# Designing an antibody Fv against a DUF4911 domain-containing protein

The target is a DUF4911 domain-containing protein from Planctomycetota: MEFQTVGQEKDRFYSRLSMIPGIRPMPSVGDWILLQVARPAEVARRVARKFDATIISVPRHVDGAVRVTVRDPKTNERLLRTLREAVA

The starting Fv, numbered sequentially along each chain: VH: QVQLVESGGGVVQPGRSLRLSCAASGFTFRYDPMHWVRQAPGKGLEWVAIIGKASDDKYYADSVKGRFTISRDNSKNTLHLQMNSLRAEDTAIYYCARQQYFFTPDYIARAMGVWGQGTTVTVSS VL: QSVLTQPPSVSEAPRQRVTISCSGSSSKFRRMHVNWYQQFPGKAPKLLIYYNNQRPSGVSDRFSGSKSGTSASLAISGLQSEDEAYYYCAALDTSRNVWVFGGGTKLTVL

The predicted pose of the binder on its target:
């Protein structure tokens, strides 16, 4: 039986994010990904309405970006759909 | 300086296979989506495929689905296109291209901003 | 599948303005963003316009883009002989994650 590692899921999630029009993921270390987006506060609010408060935030020291938490594959798939809608 | 160099083109008979390579330099290759685009003699551009950071995150034009496989080796900074069951209509110059992102106040736009000079594939009986 | 239609050729005298059209066959085109590529014979394509009307660094302001509804346009003002090339519009079909190119337009400077 093969298990996906956290690193493998992060790579998969990163790659999927890079396919969403209006988003640019940035390299990171840890269980989060920084996403370049237009109107980051608005994007964060739209996403947070459908998840808990820890899923997304607006970092204070990076303009034009949101920070998303990497979770389990099912949660990440739901986050991908929500992000696609939020940046549209 | 960002540079993309294709190789592996040649003359092959219909039904045979060919593998193209694209060597990338001057940027952090493993993070950027990469494309193949082709151009038949005297014809326009036709998008072929894209691959993301993850090796299974790939999409194809309908004209090549099931016959072509895009892949990448991030340790060697190379992009590949495995072309199987080749047909005469696959005859073209094949370009690799890097996806670039452009910041605007309204949107993060994307385009194929850097291109190689291409490698020629001829499928002829 | 989306189709982008361009005239096969356009021509105009030096110093004049020319417009190259790109029309989408799908209702999805209204929400797509159009890029334009320039290609000289024997050379790789070059990004000319992104996001309907934006120029990358190094592209002359003689080139401009626009988009409304079902149509996009590339305009070239002050035509020069070195503008003689093929021009392609392109758009991402987001529902299928595939890029579509127009058929290309050959520009001849008379």
């Amino acid at each position: 039986m093969e298990f996906q590692t956290v690193g493998q899921e992060k790579d998969r999630f990163y790659s999927r994010l890079s396919m969403i029009p209006g988003i640019r993921p940035m390299p990171s270390v840890g269980d989060w990904i920084l996403l370049q987006v237009a109107r980051p506060a608005e994007v964060a609010r739209r996403v947070a309405r459908k998840f808990d408060a820890t899923i997304i935030s607006v970092p204070r020291h990076v303009d034009g970006a949101v920070r998303v938490t990497v979770r389990d594959p099912k949660t990440n798939e739901r986050l991908l759909r929500t992000l696609r809608e939020a940046v549209a | 300086q960002v540079q993309l160099v294709e190789s592996g083109g040649g003359v092959v008979q219909p039904g045979r296979s060919l593998r193209l390579s694209c060597a990338a330099s001057g940027f952090t290759f493993r993070y950027d989506p990469m494309h193949w685009v082709r151009q038949a003699p005297g014809k326009g551009l036709e998008w072929v495929a894209i691959i993301g950071k993850a090796s299974d995150d790939k999409y194809y034009a309908d004209s090549v689905k099931g016959r072509f496989t895009i892949s990448r080796d991030n340790s060697k900074n190379t992009l590949h296109l495995q072309m199987n069951s080749l047909r005469a209509e696959d005859t073209a110059i094949y370009y690799c291209a890097r996806q670039q992102y452009f910041f605007t106040p309204d949107y993060i736009a994307r385009a194929m901003g850097v291109w190689g000079q291409g490698t020629t594939v001829t499928v002829s009986s | 599948q989306s189709v982008l239609t361009q005239p096969p050729s356009v021509s105009e005298a030096p110093r004049q303005r020319v417009t190259i059209s790109c029309s989408g066959s799908s209702s999805k085109f209204r929400r797509m963003h159009v890029n334009w590529y320039q290609q000289f014979p024997g050379k790789a394509p070059k990004l000319l316009i992104y996001y309907n009307n934006q120029r990358p660094s190094g592209v002359s302001d003689r080139f401009s883009g626009s988009k409304s509804g079902t149509s996009a346009s590339l305009a070239i003002s002050g035509l020069q002989s070195e503008d003689e090339a093929y021009y392609y519009c392109a758009a991402l079909d987001t529902s299928r994650n595939v890029w579509v190119f127009g058929g290309g337009t050959k520009l001849t400077v008379l």

All structures and binding effects here are computed rather than measured.

## CDR-H3 and the target's Pro21–Arg24 loop

Problem: VH Tyr101 rests against target Arg24, while VH Tyr107 covers target Pro21 and Gly22 and hydrogen-bonds to the latter's backbone. Would mutating tyrosine 101 to phenylalanine and tyrosine 107 to arginine hurt binding?

Solution: Yes, it's predicted to hurt badly, so the starting design remains the reference, the best so far. The variant cannot be placed reliably, and neither mutation can be blamed alone.

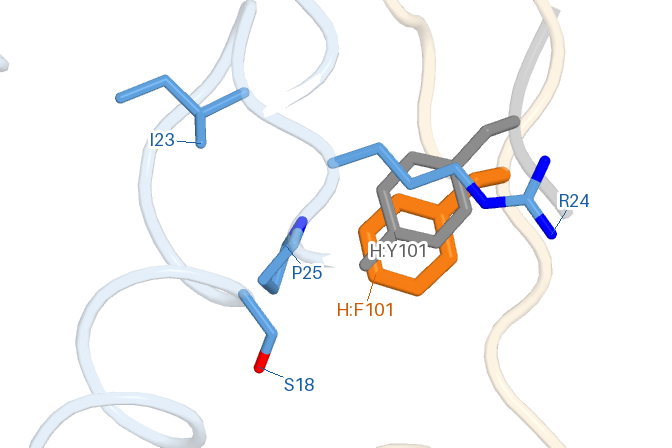
VH tyrosine 101 (gray) to phenylalanine (orange), beside target Ile23 and Arg24 (blue). Dashes in these pictures mark polar contacts in a single prediction; the text goes by what most predictions agree on, which may be fewer bonds.

## CDR-H2 and CDR-L3

Problem: VH Gly52 grazes target Ser15 and Met19, and VL Leu92 leans on target Pro21. Mutating glycine 52 to glutamate and leucine 92 to phenylalanine would impair recognition. True?

Solution: True, predicted recognition is severely impaired. No dependable complex emerges, perhaps because the larger side chains lack room.

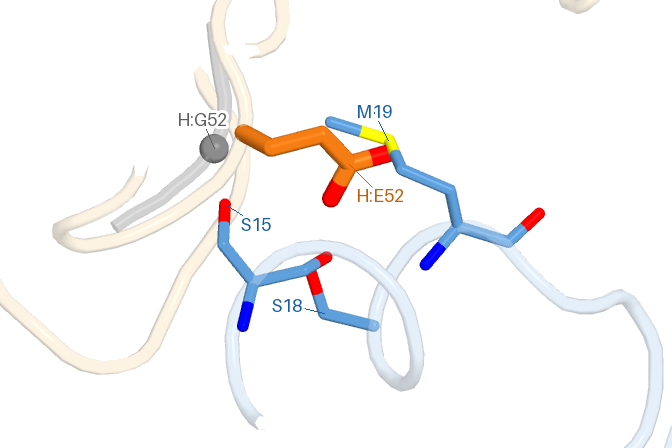
VH glycine 52 to glutamate, overlaid on the reference pose near target Ser15 and Met19.

Problem: VH Lys53 forms a salt bridge with target Asp11 and contacts Tyr14 and Ser15. VL Asn97 brushes target Met19 and Arg84. How would you describe the impact of lysine 53 to valine with asparagine 97 to tryptophan?

Solution: Strongly negative, the prediction says, with the binding geometry unresolved. Valine cannot keep the salt bridge, and tryptophan may crowd the edge.

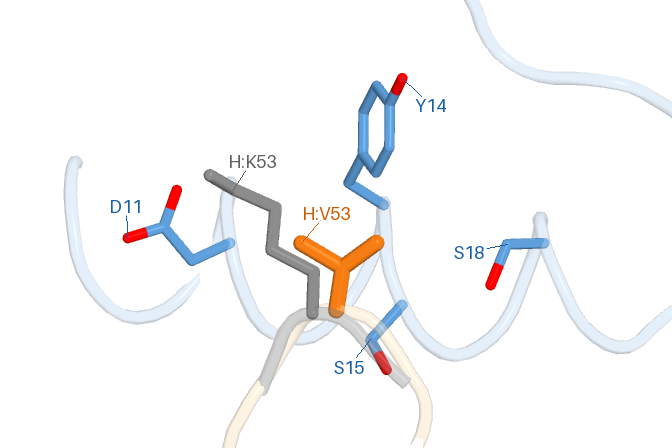
VH lysine 53 to valine, near target Asp11, Tyr14 and Ser15.

Problem: VH Asp57 and the backbone of VH Ala54 hydrogen-bond to target Ser15, and the aspartate also touches target Met19. Could you check whether alanine 54 to histidine with aspartate 57 to lysine gives the target a stronger partner?

Solution: No, a far weaker one is predicted, with no trustworthy placement. Added bulk and reversed charge may disrupt the bonds around target Ser15.

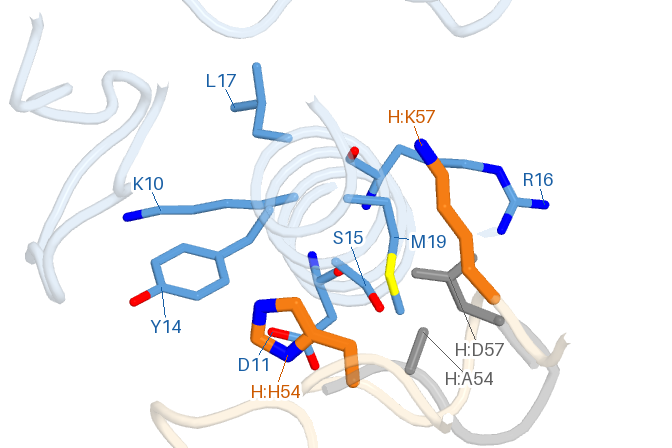
VH alanine 54 to histidine and aspartate 57 to lysine, overlaid near target Ser15 and Met19.

## The target's Ser15–Ile23 stretch and its neighbours

Problem: VH Tyr107 covers target Pro21 and Gly22, and VH Arg110 hydrogen-bonds to the target backbone at Ser18, Ile20 and Ile23. With tyrosine 107 to aspartate and arginine 110 to glycine, does the Fv bind more tightly than the reference?

Solution: No; predicted binding is much weaker, and the contacts are uncertain. Removing both large side chains plausibly leaves the target loop uncovered.

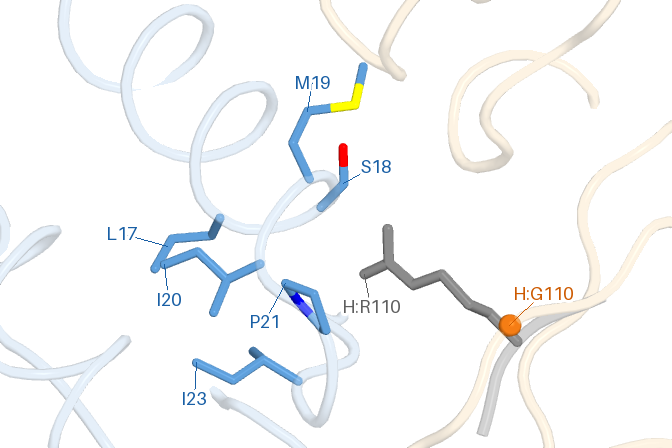
VH arginine 110 to glycine, overlaid near target Ser18, Ile20 and Ile23.

Problem: VH Asp57 meets target Ser15 and Met19, and VL Thr94 sits against target Pro21. Would you expect aspartate 57 to tyrosine and threonine 94 to asparagine to help engagement?

Solution: No, they are expected to hinder it greatly. No clear binding mode appears, though losing the aspartate's hydrogen bond to target Ser15 may contribute.

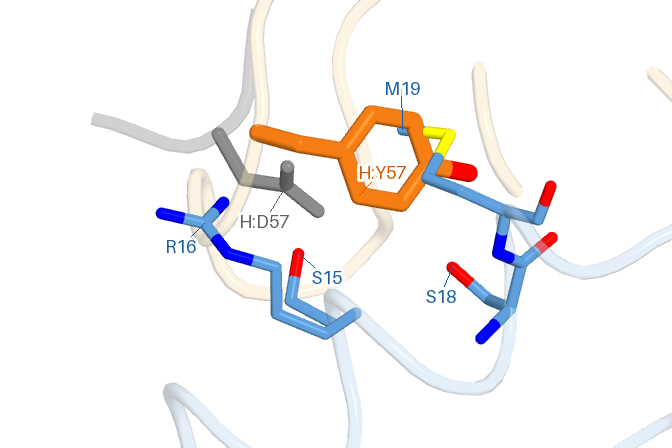
VH aspartate 57 to tyrosine, overlaid near target Ser15 and Met19.

Problem: VH Ile108 nestles against target Gly22, Gln36 and Val37, while VH Arg110 bonds to the target loop's backbone. Would isoleucine 108 to valine and arginine 110 to tyrosine hurt binding?

Solution: No, they are predicted to help greatly, actually, and this variant becomes the reference. VH Val108 gains a backbone-to-backbone hydrogen bond with target Gly22. VH Tyr110 lies along target Met19, Ile20 and Pro21, bonding to the Met19 backbone. VH Gln99 and Tyr107 gain bonds to the target backbone, although VH Asp57 and Tyr59 stop packing against target Met19. Together the mutations seem to seat CDR-H3 more snugly.

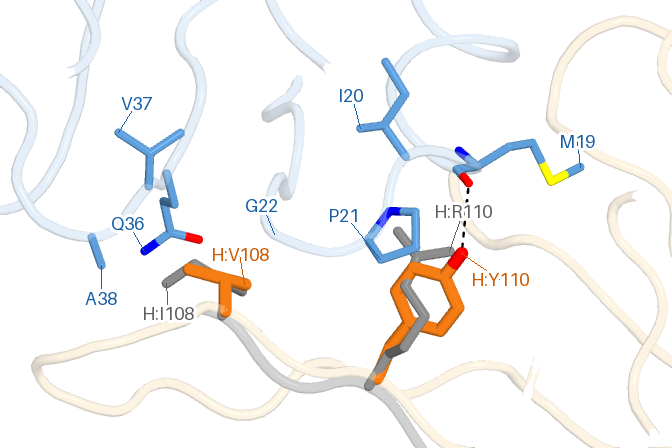
VH isoleucine 108 to valine and arginine 110 to tyrosine, near target Met19, Pro21, Gly22 and Val37.

Problem: VH Ile50 presses on target Met19, which VL Asn97 only skims. Mutating isoleucine 50 to lysine and asparagine 97 to phenylalanine would impair recognition. True?

Solution: True, computed recognition falls sharply, and no convincing complex forms. Placing a charge against the nonpolar methionine is one likely cost.

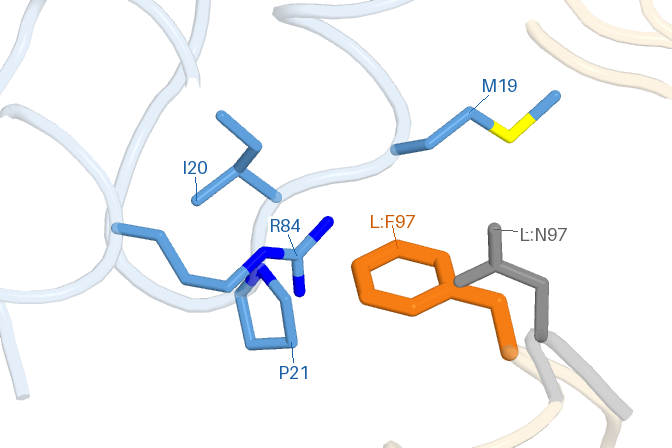
VL asparagine 97 to phenylalanine, overlaid near target Met19 and Arg84.

## Aromatic positions and their surroundings

Problem: VH Phe103 lies against target Arg24 and Gln36, and VL Thr94 against target Pro21. How would you describe the impact of phenylalanine 103 to leucine with threonine 94 to serine?

Solution: Positive, by prediction, and both mutations join the reference. VH Leu103 hardly reaches target Gln36, while VL Ser94 keeps target Pro21 and adds a backbone hydrogen bond to target Arg84. VH Val108 gains contact with target Ile23 and Gln36, so the smaller side chains may let neighbours settle closer.

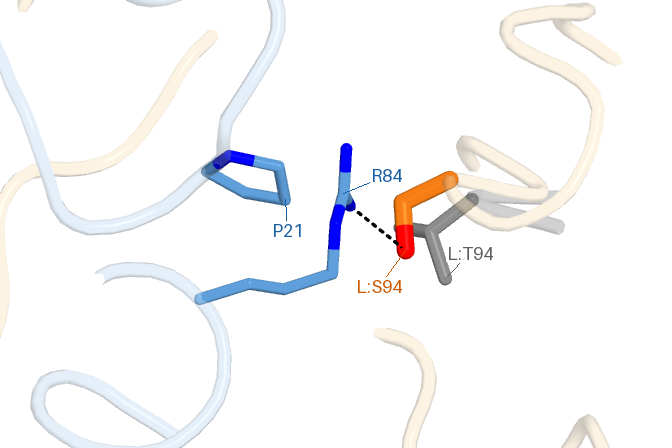
VL threonine 94 to serine, near target Pro21 and Arg84.

Problem: VH Tyr31 rests on target Tyr14 and Pro27. Could you check whether tyrosine 31 to aspartate makes a stronger partner than the reference?

Solution: No, a much weaker one is predicted, with its position in doubt. A short, charged side chain probably cannot replace a ring lying against other rings.

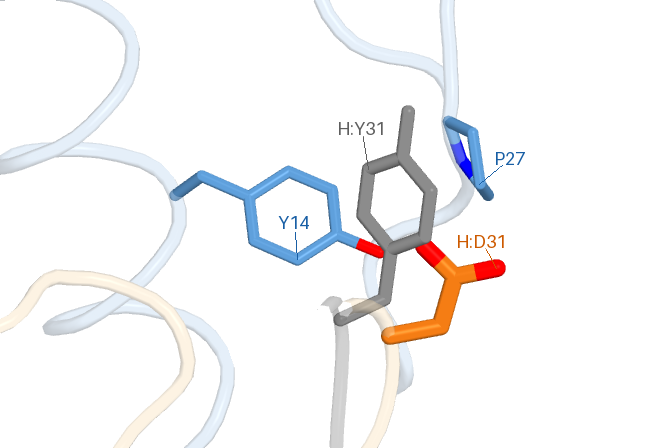
VH tyrosine 31 to aspartate, overlaid near target Tyr14 and Pro27.

Problem: VH Tyr110 now spans target Ser18 through Pro21 and hydrogen-bonds to the target backbone at Leu17, Ser18, Ile20 and Ile23. Does reverting tyrosine 110 to arginine make the Fv bind more tightly?

Solution: No; modelled binding is weaker. Arginine keeps most of those bonds but gives up the packing, and VL Ser94 loses its bond to target Arg84. This largely nonpolar patch may accommodate a charge poorly.

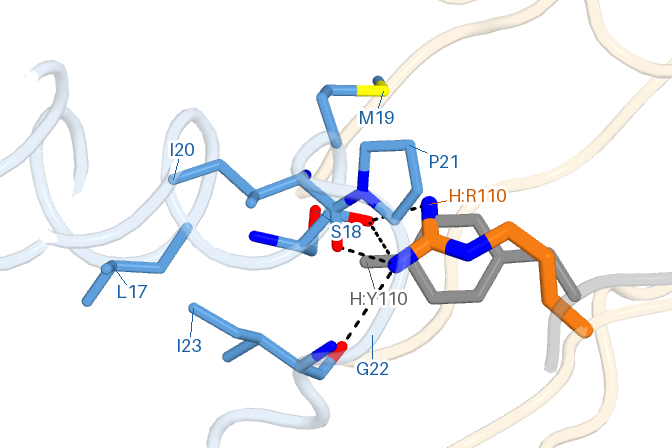
VH tyrosine 110 to arginine, along target Leu17 through Ile23.

Problem: VH Tyr101 leans on target Arg24. Would you expect tyrosine 101 to glutamate to help the Fv engage the target?

Solution: No, it is expected to hinder engagement severely, and no reliable arrangement is found. The ring's broad surface apparently matters more than a possible charge pair.

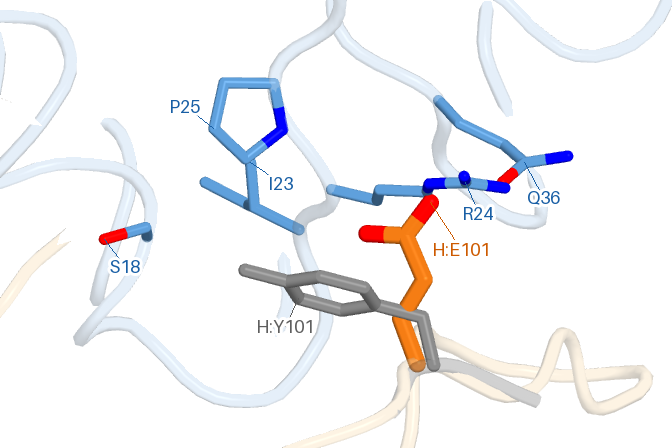
VH tyrosine 101 to glutamate, overlaid near target Ile23 and Arg24.

## VH contacts from the target's helix to Gln36 and Arg39

Problem: VH Pro33 sits on target Ser18, and VH Leu103 grazes target Gln36. Would proline 33 to leucine and leucine 103 to valine hurt binding?

Solution: Yes, they're predicted to hurt a great deal. VH Leu33 reaches target Ser18 and Met19, and VH Val103 meets target Gln36. However, VH Gln99, Asp106 and Tyr107 lose hydrogen bonds to target Ser18, Arg39 and Pro21, respectively, suggesting that CDR-H3 shifts.

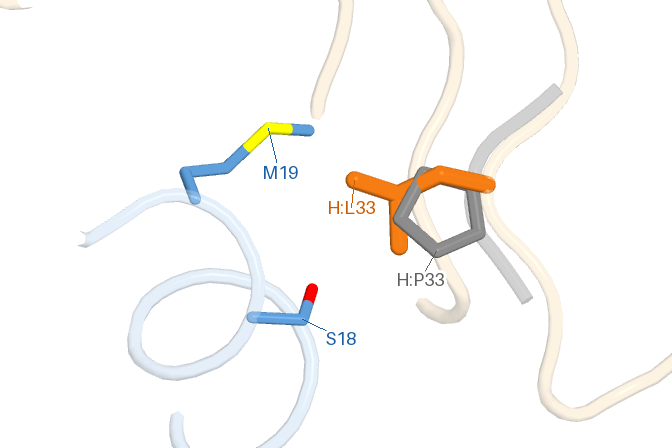
VH proline 33 to leucine, near target Ser18 and Met19.

Problem: The backbone of VH Asp106 bonds to target Arg39, and VH Tyr110 covers target Ser18 through Pro21. Mutating aspartate 106 to glutamate and tyrosine 110 to asparagine would impair recognition. True?

Solution: Not true; predicted recognition stays about steady, and the reference stands. VH Glu106 keeps the backbone bond, while VH Asn110 makes no lasting contact. VH Tyr101 gains a bond to the target's Ser18 backbone, but the contacts do not fully explain why so little changes.

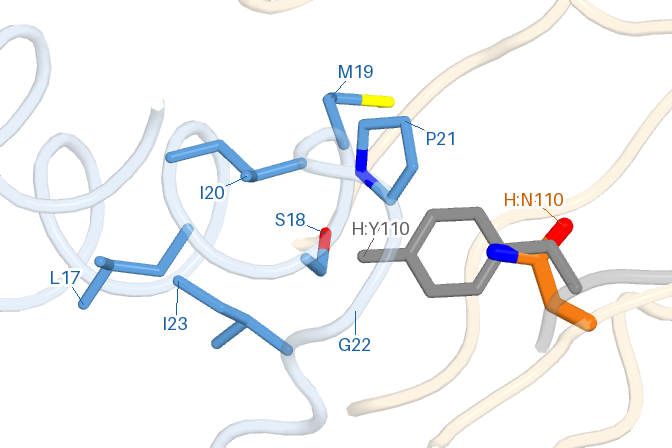
VH tyrosine 110 to asparagine, along target Leu17 through Ile23.

Problem: VH Tyr59 lightly touches target Arg16 and Met19, as VH Leu103 does target Gln36. How would you describe the impact of tyrosine 59 to glutamate with leucine 103 to valine?

Solution: Very negative, as computed. VH Glu59 finds no stable partner, and VH Val103 contacts target Arg24 and Gln36. VH Tyr107 releases target Pro21, and VH Asp106 loses its bond to target Arg39. Similar losses in both Val103 trials cast suspicion on valine, though neither isolates it.

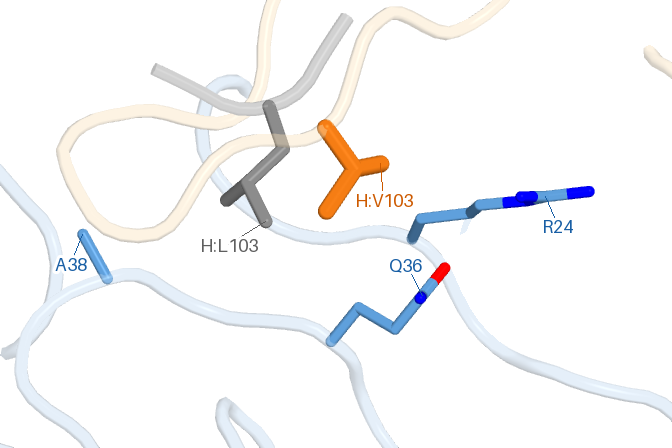
VH leucine 103 to valine, near target Arg24 and Gln36.

Problem: VH Tyr110 offers both packing and hydrogen bonds around target Ser18 through Pro21. Could you check whether tyrosine 110 to methionine gives the target a stronger partner?

Solution: Yes, a stronger partner is predicted, and it becomes the reference. VH Met110 lies against target Met19, Ile20 and Pro21 without hydrogen bonds, while VH Tyr101 gains one to the target's Ser18 backbone. A flexible, nonpolar side chain seems to fit this patch well.

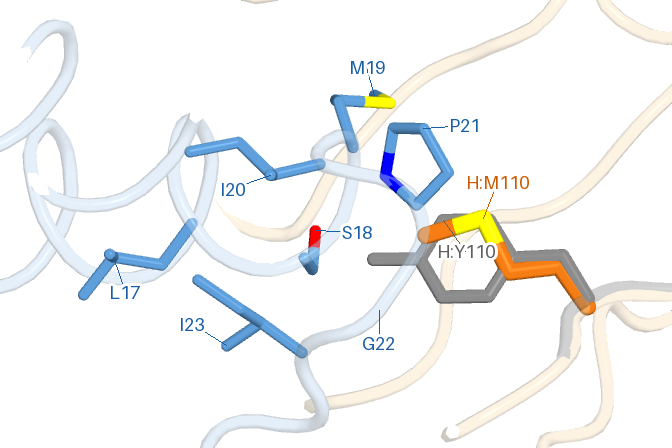
VH tyrosine 110 to methionine, along target Leu17 through Ile23.

## Around target Ser15 and Ser18

Problem: VH Asp57 bonds to target Ser15. VH Tyr101 bonds to target Ser18 and rests against Ile23 and Arg24. With aspartate 57 to asparagine and tyrosine 101 to arginine, does the Fv bind more tightly?

Solution: No; predicted binding is far weaker, with no credible placement. Repulsion between the new arginine and target Arg24 may contribute.

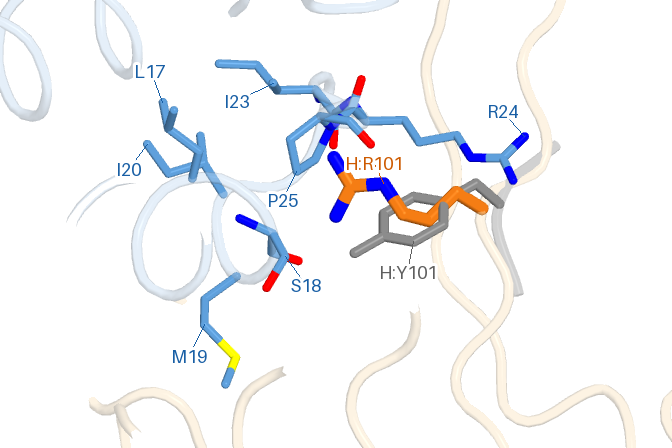
VH tyrosine 101 to arginine, overlaid near target Ser18, Ile23 and Arg24.

Problem: VH Gly52 skims target Ser15 and Met19, and VH Tyr59 brushes target Arg16 and Met19. Would you expect glycine 52 to glutamate and tyrosine 59 to arginine to help engagement?

Solution: No, they are expected to hinder it greatly, leaving the complex ill defined. Glutamate may crowd the target helix, and arginine may repel target Arg16.

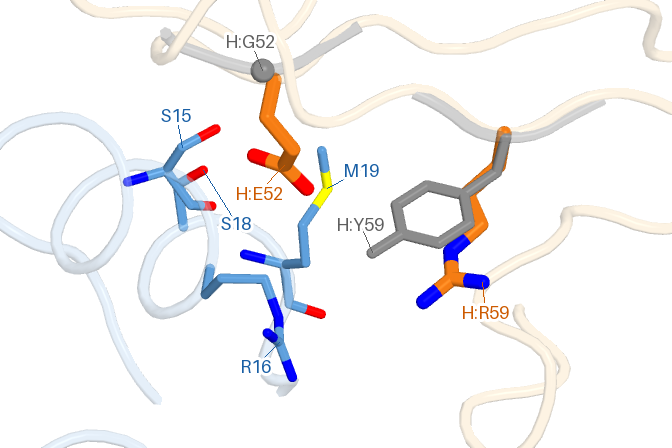
VH glycine 52 to glutamate and tyrosine 59 to arginine, overlaid near target Ser15, Arg16 and Met19.

## The whole interface

The best design is predicted to bind far better than the start. It carries VH phenylalanine 103 to leucine, isoleucine 108 to valine and arginine 110 to methionine, plus VL threonine 94 to serine.

Its sequence: VH: QVQLVESGGGVVQPGRSLRLSCAASGFTFRYDPMHWVRQAPGKGLEWVAIIGKASDDKYYADSVKGRFTISRDNSKNTLHLQMNSLRAEDTAIYYCARQQYFLTPDYVAMAMGVWGQGTTVTVSS VL: QSVLTQPPSVSEAPRQRVTISCSGSSSKFRRMHVNWYQQFPGKAPKLLIYYNNQRPSGVSDRFSGSKSGTSASLAISGLQSEDEAYYYCAALDSSRNVWVFGGGTKLTVL

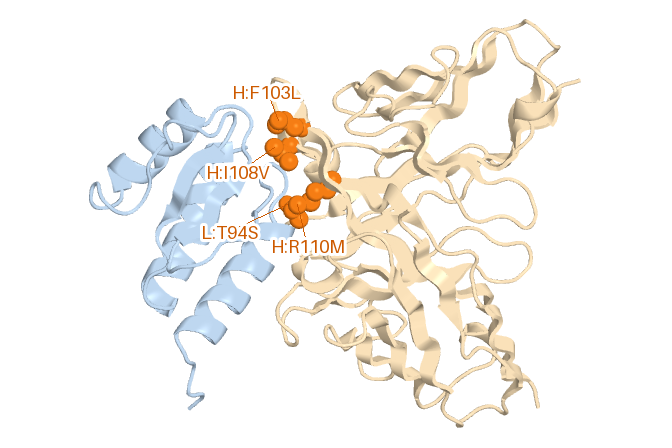
The final complex, with the target pale blue, the Fv pale orange and the mutated side chains as orange spheres.

The predictions favor nonpolar cover over target Met19 through Gly22, supported by hydrogen bonds to the target backbone from VH Gln99, Tyr101, Tyr107 and Val108. At VH 110, single mutations rank methionine above tyrosine, and tyrosine above arginine. The smaller VH Leu103, VH Val108 and VL Ser94 are favored too, though each arrives in a pair of mutations.

They also favor keeping aromatic rings at VH 31, against target Tyr14 and Pro27, and at VH 101, against target Arg24. An acidic residue at either is very costly.

Paired trials argue more tentatively for keeping VH Lys53 by target Asp11, VH Asp57 by target Ser15, nonpolar VH Ile50 on target Met19 and VL Leu92 on target Pro21. With the same caution, the predictions disfavor extra bulk at VH 33, 52 and 54 or VL 97, charge at VH 50, 59 and 107, and valine at VH 103.